Side-chain chemistry at an antibody interface with a cytochrome b5 domain

How does an antibody cover a surface where aromatic and aliphatic side chains lie beside glutamates and lysines? Burying nonpolar groups is generally favorable, but a charge or backbone group stripped of water needs a new partner. This site, formed by helices and loops of a cytochrome b5 heme-binding domain-containing protein from Euteleostomi, poses both problems at once.

Target sequence: MAVKGAVFDVSAGKEFYGKGAPYNALAGKDSTRAVAKMSLEPEDLISDTTGLTEEQLKSLDDIFENVYKKKYPIVGYTAQRILNDDGSPNSGFKPEDQPHFKIKDEF

Starting antibody Fv: VH: QVQLVQSGAEVKKPGASVKVSCKASGYSFRNFLIHWVRQAPGQGLEWMGYILPINGYTNYHQNFKDRVTMTRDTSISTAYMELSRLRSDDTAVYYCARMKDGWTALLKEDPWGQGTTVTVSS VL: DIVMSQSPSSLSASVGDRVTITCKSSQSLDVYRLADSLLAWYQQKPGKSPKLLIYWTSIRFSGVPDRFSGSGSGTDFTLTISSLQPEDFATYYCQQQLSSYTFGQGTKLEIK

Computed backbone of the complex, before any changes:
Amino acid sequence: MAVKGAVFDVSAGKEFYGKGAPYNALAGKDSTRAVAKMSLEPEDLISDTTGLTEEQLKSLDDIFENVYKKKYPIVGYTAQRILNDDGSPNSGFKPEDQPHFKIKDEF
Amino acid sequence: QVQLVQSGAEVKKPGASVKVSCKASGYSFRNFLIHWVRQAPGQGLEWMGYILPINGYTNYHQNFKDRVTMTRDTSISTAYMELSRLRSDDTAVYYCARMKDGWTALLKEDPWGQGTTVTVSS
Amino acid sequence: DIVMSQSPSSLSASVGDRVTITCKSSQSLDVYRLADSLLAWYQQKPGKSPKLLIYWTSIRFSGVPDRFSGSGSGTDFTLTISSLQPEDFATYYCQQQLSSYTFGQGTKLEIK
């Protein structure tokens, strides 16, 4: 599930995002618009934030920082976030910080 | 004004069914789970299940799975819980609620309905 | 099903006391690489609907006084009231939110 160009591992939330679960429509997609609008409508299951209000964009930022980044590990980033339109590296790219996750020792 | 308003008290005989309504206002009903919880007199809270109004997805607690049906009518922003083959130990207050999850985590309301008393007696 | 067990069943305390209520789950509520366990605390006063206090183990819900705090991991969780007030007379429930949203049996707090 991608939000704001970050790809989250939502496998810990399979009760909500897994097959046959209530929020499955968000899984495996860039759901930035859906999250910004708090909408599960089919037309909102896309990344495009065009026409959203300042309040919706602020809500997106709040949910991204305080829900997704805090709850689910980031496992990658979308091309839209790490590349310019011409395919060159985005020099403004900055990885997200997630210092509060529990990490198991795998020895 | 985020609210959940439930239907009135019911008295039923054993073996009957009861259908409780829960009308939502002040938010987008289609996009958030409605949970159902009951509480027998002097007892704790017992989660029964949820419904997602946009598509009708339900998840029922195993103890109710064969007797409960949760439905909704999105045109009137109303959820329903029907419990069949009633027994005296189904006497309880039945609540509808919107609860915290990854979708609702930053919402500033945690609305519960006022509760519906269902009495099952012979 | 994940069974939630609370301790104590009831408790009497004085205004100003520090109170701790415990909750134990039959399965770990921790998930690999998940920062917070999916556990909530509710307060219910007689004749009223329950009120959310704490979600995701330790996050206070909007408007909840900072004397309420939650902690724990794995199977063991606590709700702490650091300085008990007269309005804190209630029954407190833990709830797991990992699967099937089951509640603990409740802890009745009486204030002397």

HC and LC mark residues of the antibody's heavy and light chains, and residues with no chain label belong to the target. Numbering runs sequentially along each chain and follows no antibody scheme. All structures and binding changes here are computed, and none has been checked by experiment. Each mutant is made from, and compared with, the working design, meaning the best one so far.

1. HC N31E comes out far behind in the prediction. The asparagine rests against target S39 and hydrogen-bonds to the backbone of L40. The mutant has no reliable modelled structure, but glutamate may disrupt that bond while bringing a negative charge near target E41. The starting sequence remains the working design.

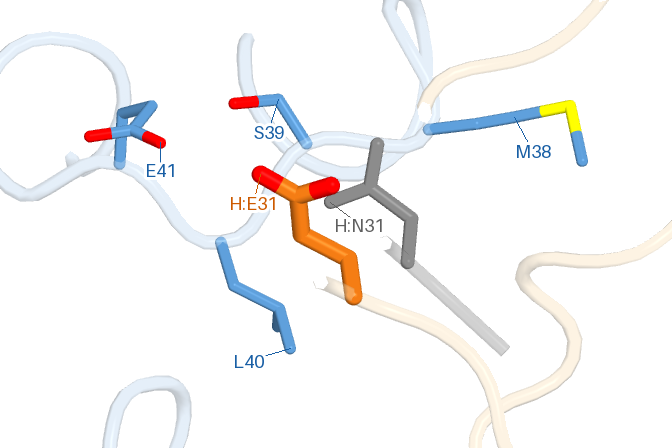
HC N31E beside target M38, S39, L40 and E41, with the old side chain gray, the new one orange and target residues blue. In every panel, a dashed line is a polar contact in that particular model; the discussion ignores those that don't recur across predictions.

2. HC Y57M is predicted to bind better and becomes the working design. Tyrosine and methionine both lie against the target loop at G20, A21 and P22, so the contacts alone do not explain the gain. A flexible nonpolar chain may follow these small residues more closely than a rigid ring can.

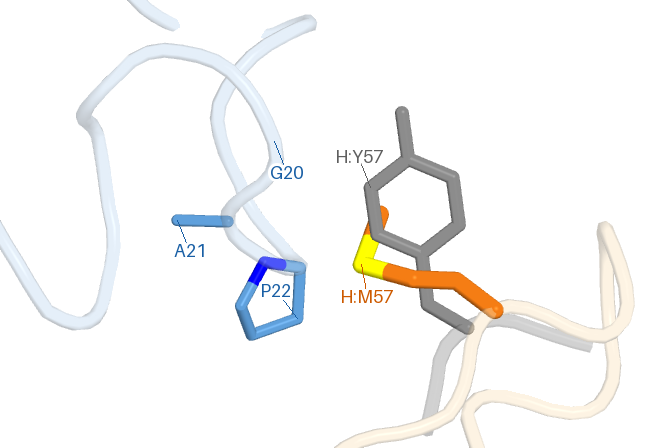
HC Y57M with target G20, A21 and P22.

3. HC W103M with LC W56F is predicted to destabilize the complex severely, and neither is kept. The HC tryptophan spans target Y23, L26, V35, M38, S39 and L40, while the LC tryptophan covers V67 and K71. The mutant cannot be placed with confidence. Both replacements are smaller and probably leave nonpolar surface uncovered, though their shares of the loss are unknown.

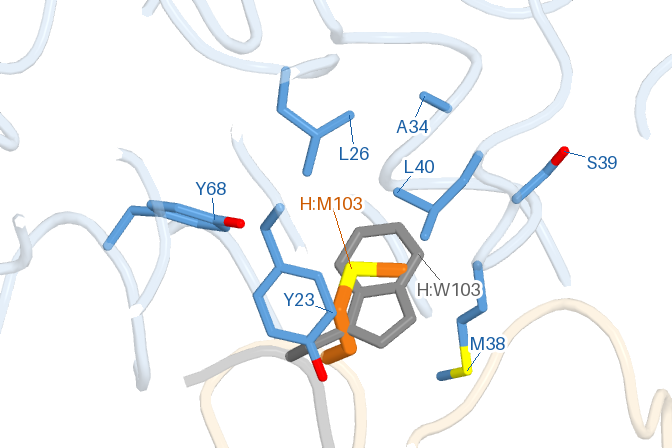
HC W103M among target Y23, L26, M38 and L40.

4. The mutant carrying HC I54A and LC D36Q is much less likely to bind, by the model, and is set aside. The isoleucine sits against target L40 and E41, whereas the aspartate only grazes K104. Lost packing from the shortened HC side chain is a plausible cause, but the mutations come together and the resulting geometry is uncertain.

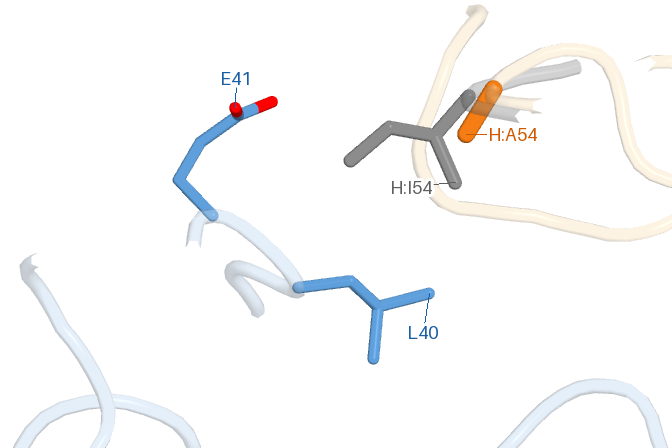
HC I54A next to target L40 and E41.

5. LC S58E is predicted to be tolerated, with essentially no change in binding. Neither serine nor glutamate holds a lasting contact with the target, so the added charge probably stays in water. The working design keeps serine.

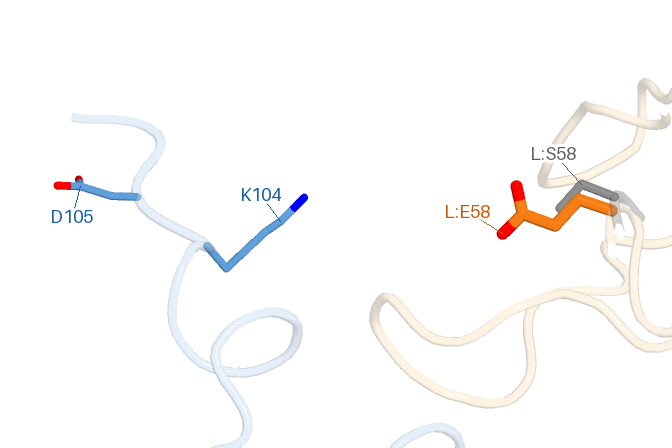
LC S58E with target K104 and D105.

6. HC F32L with LC R33S comes out about level in the prediction and is not carried forward. Phenylalanine lies against target M38, which leucine scarcely reaches. On the LC, serine retains the arginine's contact with target P73 but gives up its salt bridge to D9. An exposed ion pair can be worth little, because water solvates the separated charges well, and that may apply here.

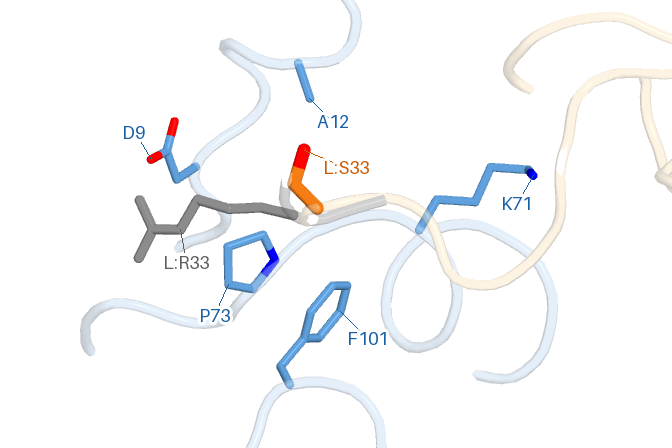
LC R33S near target D9, A12, K71, P73 and F101.

7. Together, HC F32Y and HC L106P are predicted to be highly damaging, and both are dropped. The phenylalanine contacts target M38, and the leucine lies along a helix at D62, I63, N66 and V67. No dependable structure emerges for the mutant. Proline could shorten the reach to that helix and distort CDR-H3, the third HC binding loop, although the tyrosine's hydroxyl may also carry a cost.

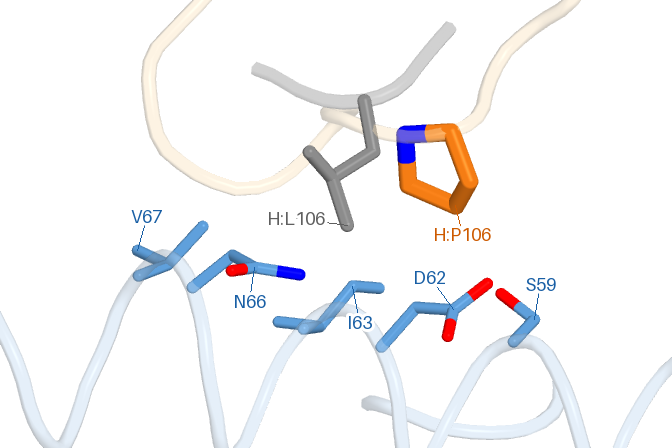
HC L106P alongside target D62, I63, N66 and V67.

8. HC R30L is predicted to bind far worse, so arginine stays. It forms a salt bridge with target E41 that leucine cannot supply. Although the mutant's arrangement on the target is uncertain, this single mutation suggests that the ion pair matters, in contrast to the one lost in mutant 6. Salt bridges have to be judged individually.

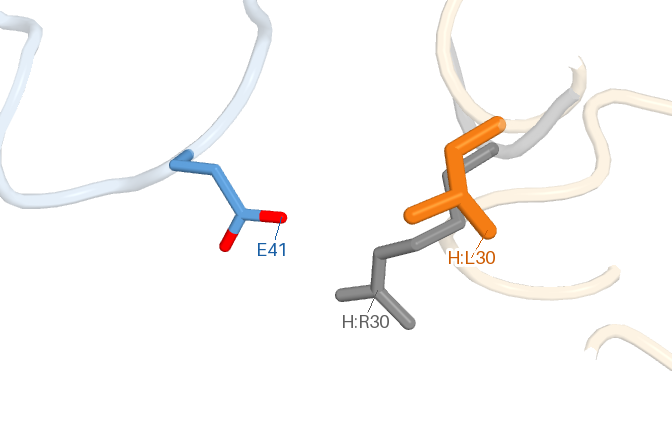
HC R30L with target E41.

9. LC S99K leaves predicted binding about the same and is not adopted. Serine only brushes target E15, and lysine settles against it without forming a salt bridge. Elsewhere, LC Y32 gains contact with target A12, and LC L38 with F16. Added contacts need not add stability, perhaps here because ordering a flexible lysine offsets the benefit.

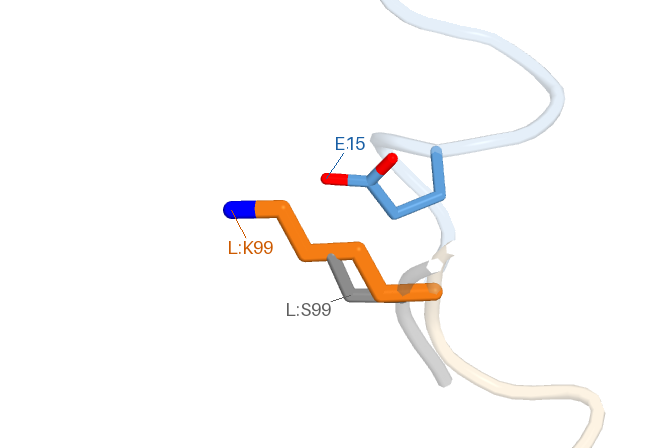
LC S99K beside target E15.

10. HC N31S with LC Y32G comes out ahead in the prediction, and both enter the working design. Serine preserves the contact with target S39 and the hydrogen bond to the L40 backbone, and now also packs against L40. The LC tyrosine hardly meets target A12, and glycine only skims A12 and K71. HC R30 also gains packing against target E41, and LC L38 against F16. A small polar residue may let the HC loop sit closer, consistent with the poor result for the longer, charged glutamate, but neither mutation is tested alone.

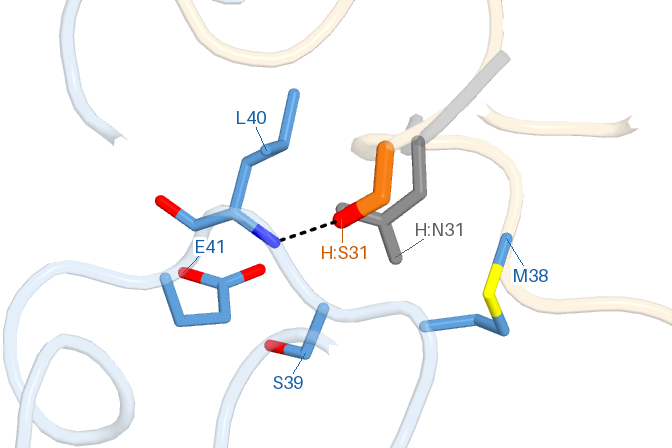
HC N31S with target M38, S39, L40 and E41.

11. The combination of HC F32G and LC L34H is predicted to bind worse and is discarded. Histidine exchanges leucine's contact with target H100 for K70, K71 and F101, with hydrogen bonds to the backbone of K70 and K71. Glycine, however, abandons target M38, while HC L33 loses Y23 and HC W103 loses V35. Since leucine is tolerated at HC 32, removing the side chain altogether may loosen the surrounding packing by more than the new bonds repay.

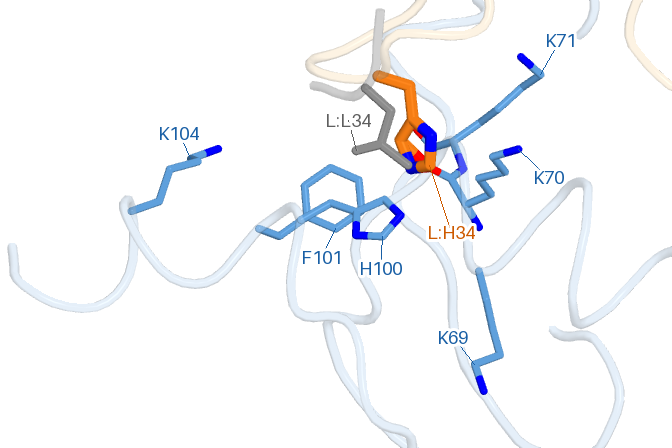
LC L34H among target K70, K71, H100 and F101.

12. HC M57L with LC Q97I is predicted to stabilize the complex, and this mutant becomes the working design. Leucine covers target A21 and P22 as methionine does, and isoleucine, like glutamine, is only marginally in touch with F16. LC L34 shifts from target H100 to A12, K71 and Y72, while LC L38 loses F16. The direct contacts do not explain the gain. Leucine's lower flexibility, a less polar neighbor for F16 or the LC rearrangement could each contribute.

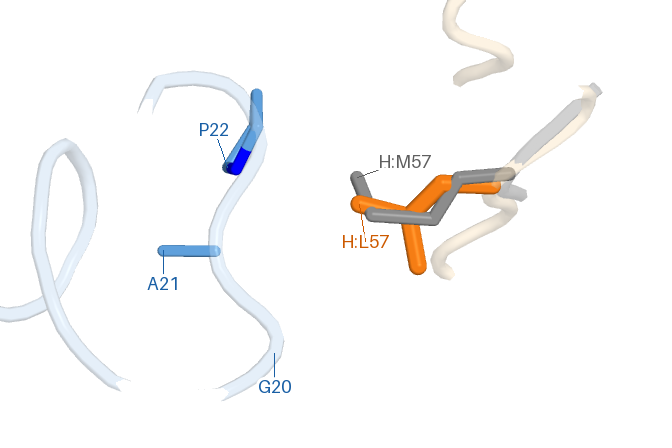
HC M57L beside target G20, A21 and P22.

13. With HC W103F and LC R33Y, the antibody is less likely to bind, by the model, so the working design stands. Phenylalanine keeps most of the tryptophan's partners but misses target V35, and the LC tyrosine adds H100 to the arginine's contact with F101. Nearby, HC L107 gains target M38, but HC L33 loses Y23 and HC L106 loses V67. The smaller ring probably fills this hydrophobic patch less well, though the LC mutation may share the blame.

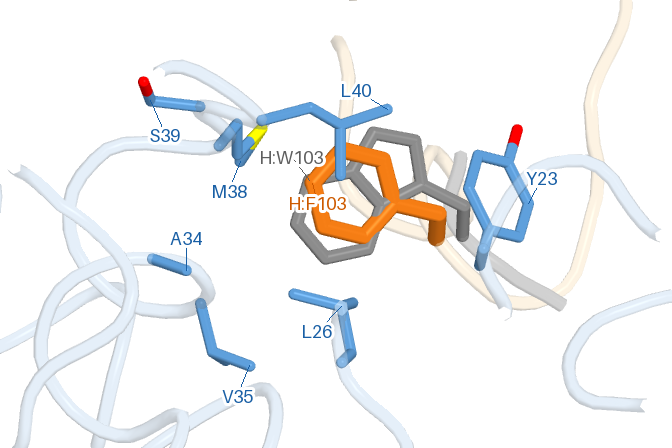
HC W103F among target Y23, L26, V35, M38, S39 and L40.

14. HC Y50I falls far behind in the prediction, and tyrosine is retained. Its ring rests on target P22, which isoleucine barely reaches. HC L33 also loses target Y23, and LC L34 loses A12. Aromatic faces pair well with proline rings, and a shorter, branched side chain apparently cannot substitute, however hydrophobic it is.

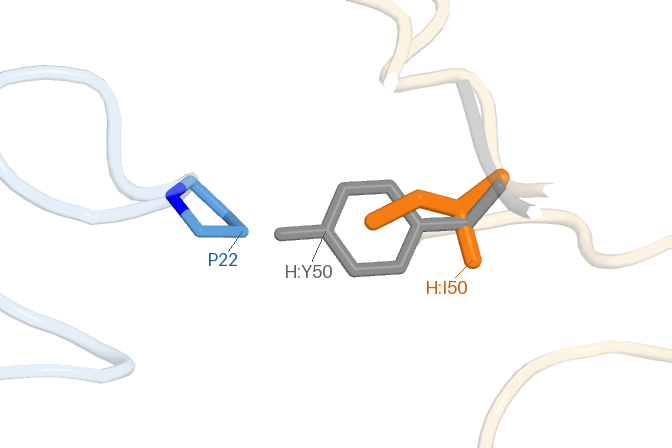
HC Y50I with target P22.

15. HC G102Y with LC D36Q is predicted to be damaging and is not kept. Glycine lies at the edge of contact with target F16, Y17 and V67, while tyrosine presses against F16 and K71. In the working design the LC aspartate forms a salt bridge with K71, which glutamine reduces to a glancing touch. HC L33 and HC L106 also lose target Y23 and V67, respectively. Crowding by the new ring, the missing charge or both could be responsible.

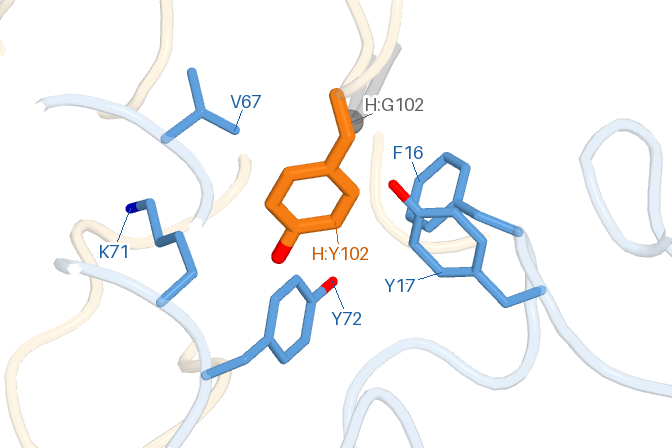
HC G102Y near target F16, Y17, V67, K71 and Y72.

16. HC S31N with HC W103F is predicted to bind worse, leaving the working design unchanged. Asparagine keeps the hydrogen bond to the target L40 backbone but loses serine's packing on that residue. Phenylalanine no longer reaches target V35 or S39, and packing is also lost between HC R30 and E41, HC L33 and Y23, and HC D101 and F16. The result agrees with mutants 10 and 13, without separating the two mutations.

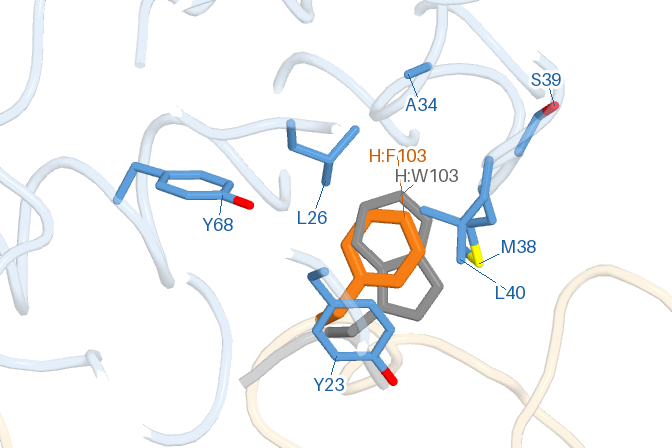
HC W103F with target Y23, L26, M38, S39 and L40.

The best design is mutant 12, which is predicted to bind far better than the start and has a confidently modelled interface. It differs from the start by HC N31S, HC Y57L, LC Y32G and LC Q97I.

Final sequence: VH: QVQLVQSGAEVKKPGASVKVSCKASGYSFRSFLIHWVRQAPGQGLEWMGYILPINGLTNYHQNFKDRVTMTRDTSISTAYMELSRLRSDDTAVYYCARMKDGWTALLKEDPWGQGTTVTVSS VL: DIVMSQSPSSLSASVGDRVTITCKSSQSLDVGRLADSLLAWYQQKPGKSPKLLIYWTSIRFSGVPDRFSGSGSGTDFTLTISSLQPEDFATYYCQQILSSYTFGQGTKLEIK

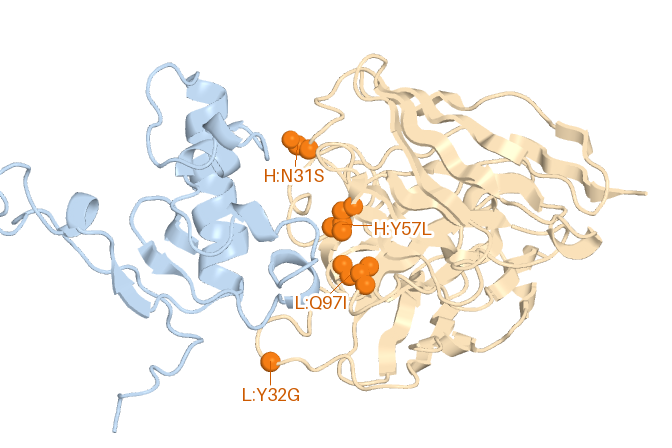
The whole final complex, with the target pale blue, the antibody pale orange and side chains that differ from the start as orange spheres.

The predictions favor an interface carried mainly by the HC. Single mutations give the clearest guidance: arginine at HC 30 for target E41, tyrosine at HC 50 against P22, and no glutamate at HC 31, where a small neutral side chain suits the approach to the L40 backbone. At HC 57, methionine is preferred to tyrosine over target A21 and P22, and leucine also serves well.

Paired mutations, less decisively, favor tryptophan at HC 103 across the patch around target Y23, V35 and M38. They also support nonpolar bulk at HC 32, HC 54 and HC 106, glycine at HC 102, and both aspartate at LC 36 and tryptophan at LC 56 beside target K71. LC 58 and LC 99 accept the charges tried without predicted benefit. The models argue against shrinking the central aromatics, and against adding peripheral contacts at the expense of packing around target P22, Y23 and L40.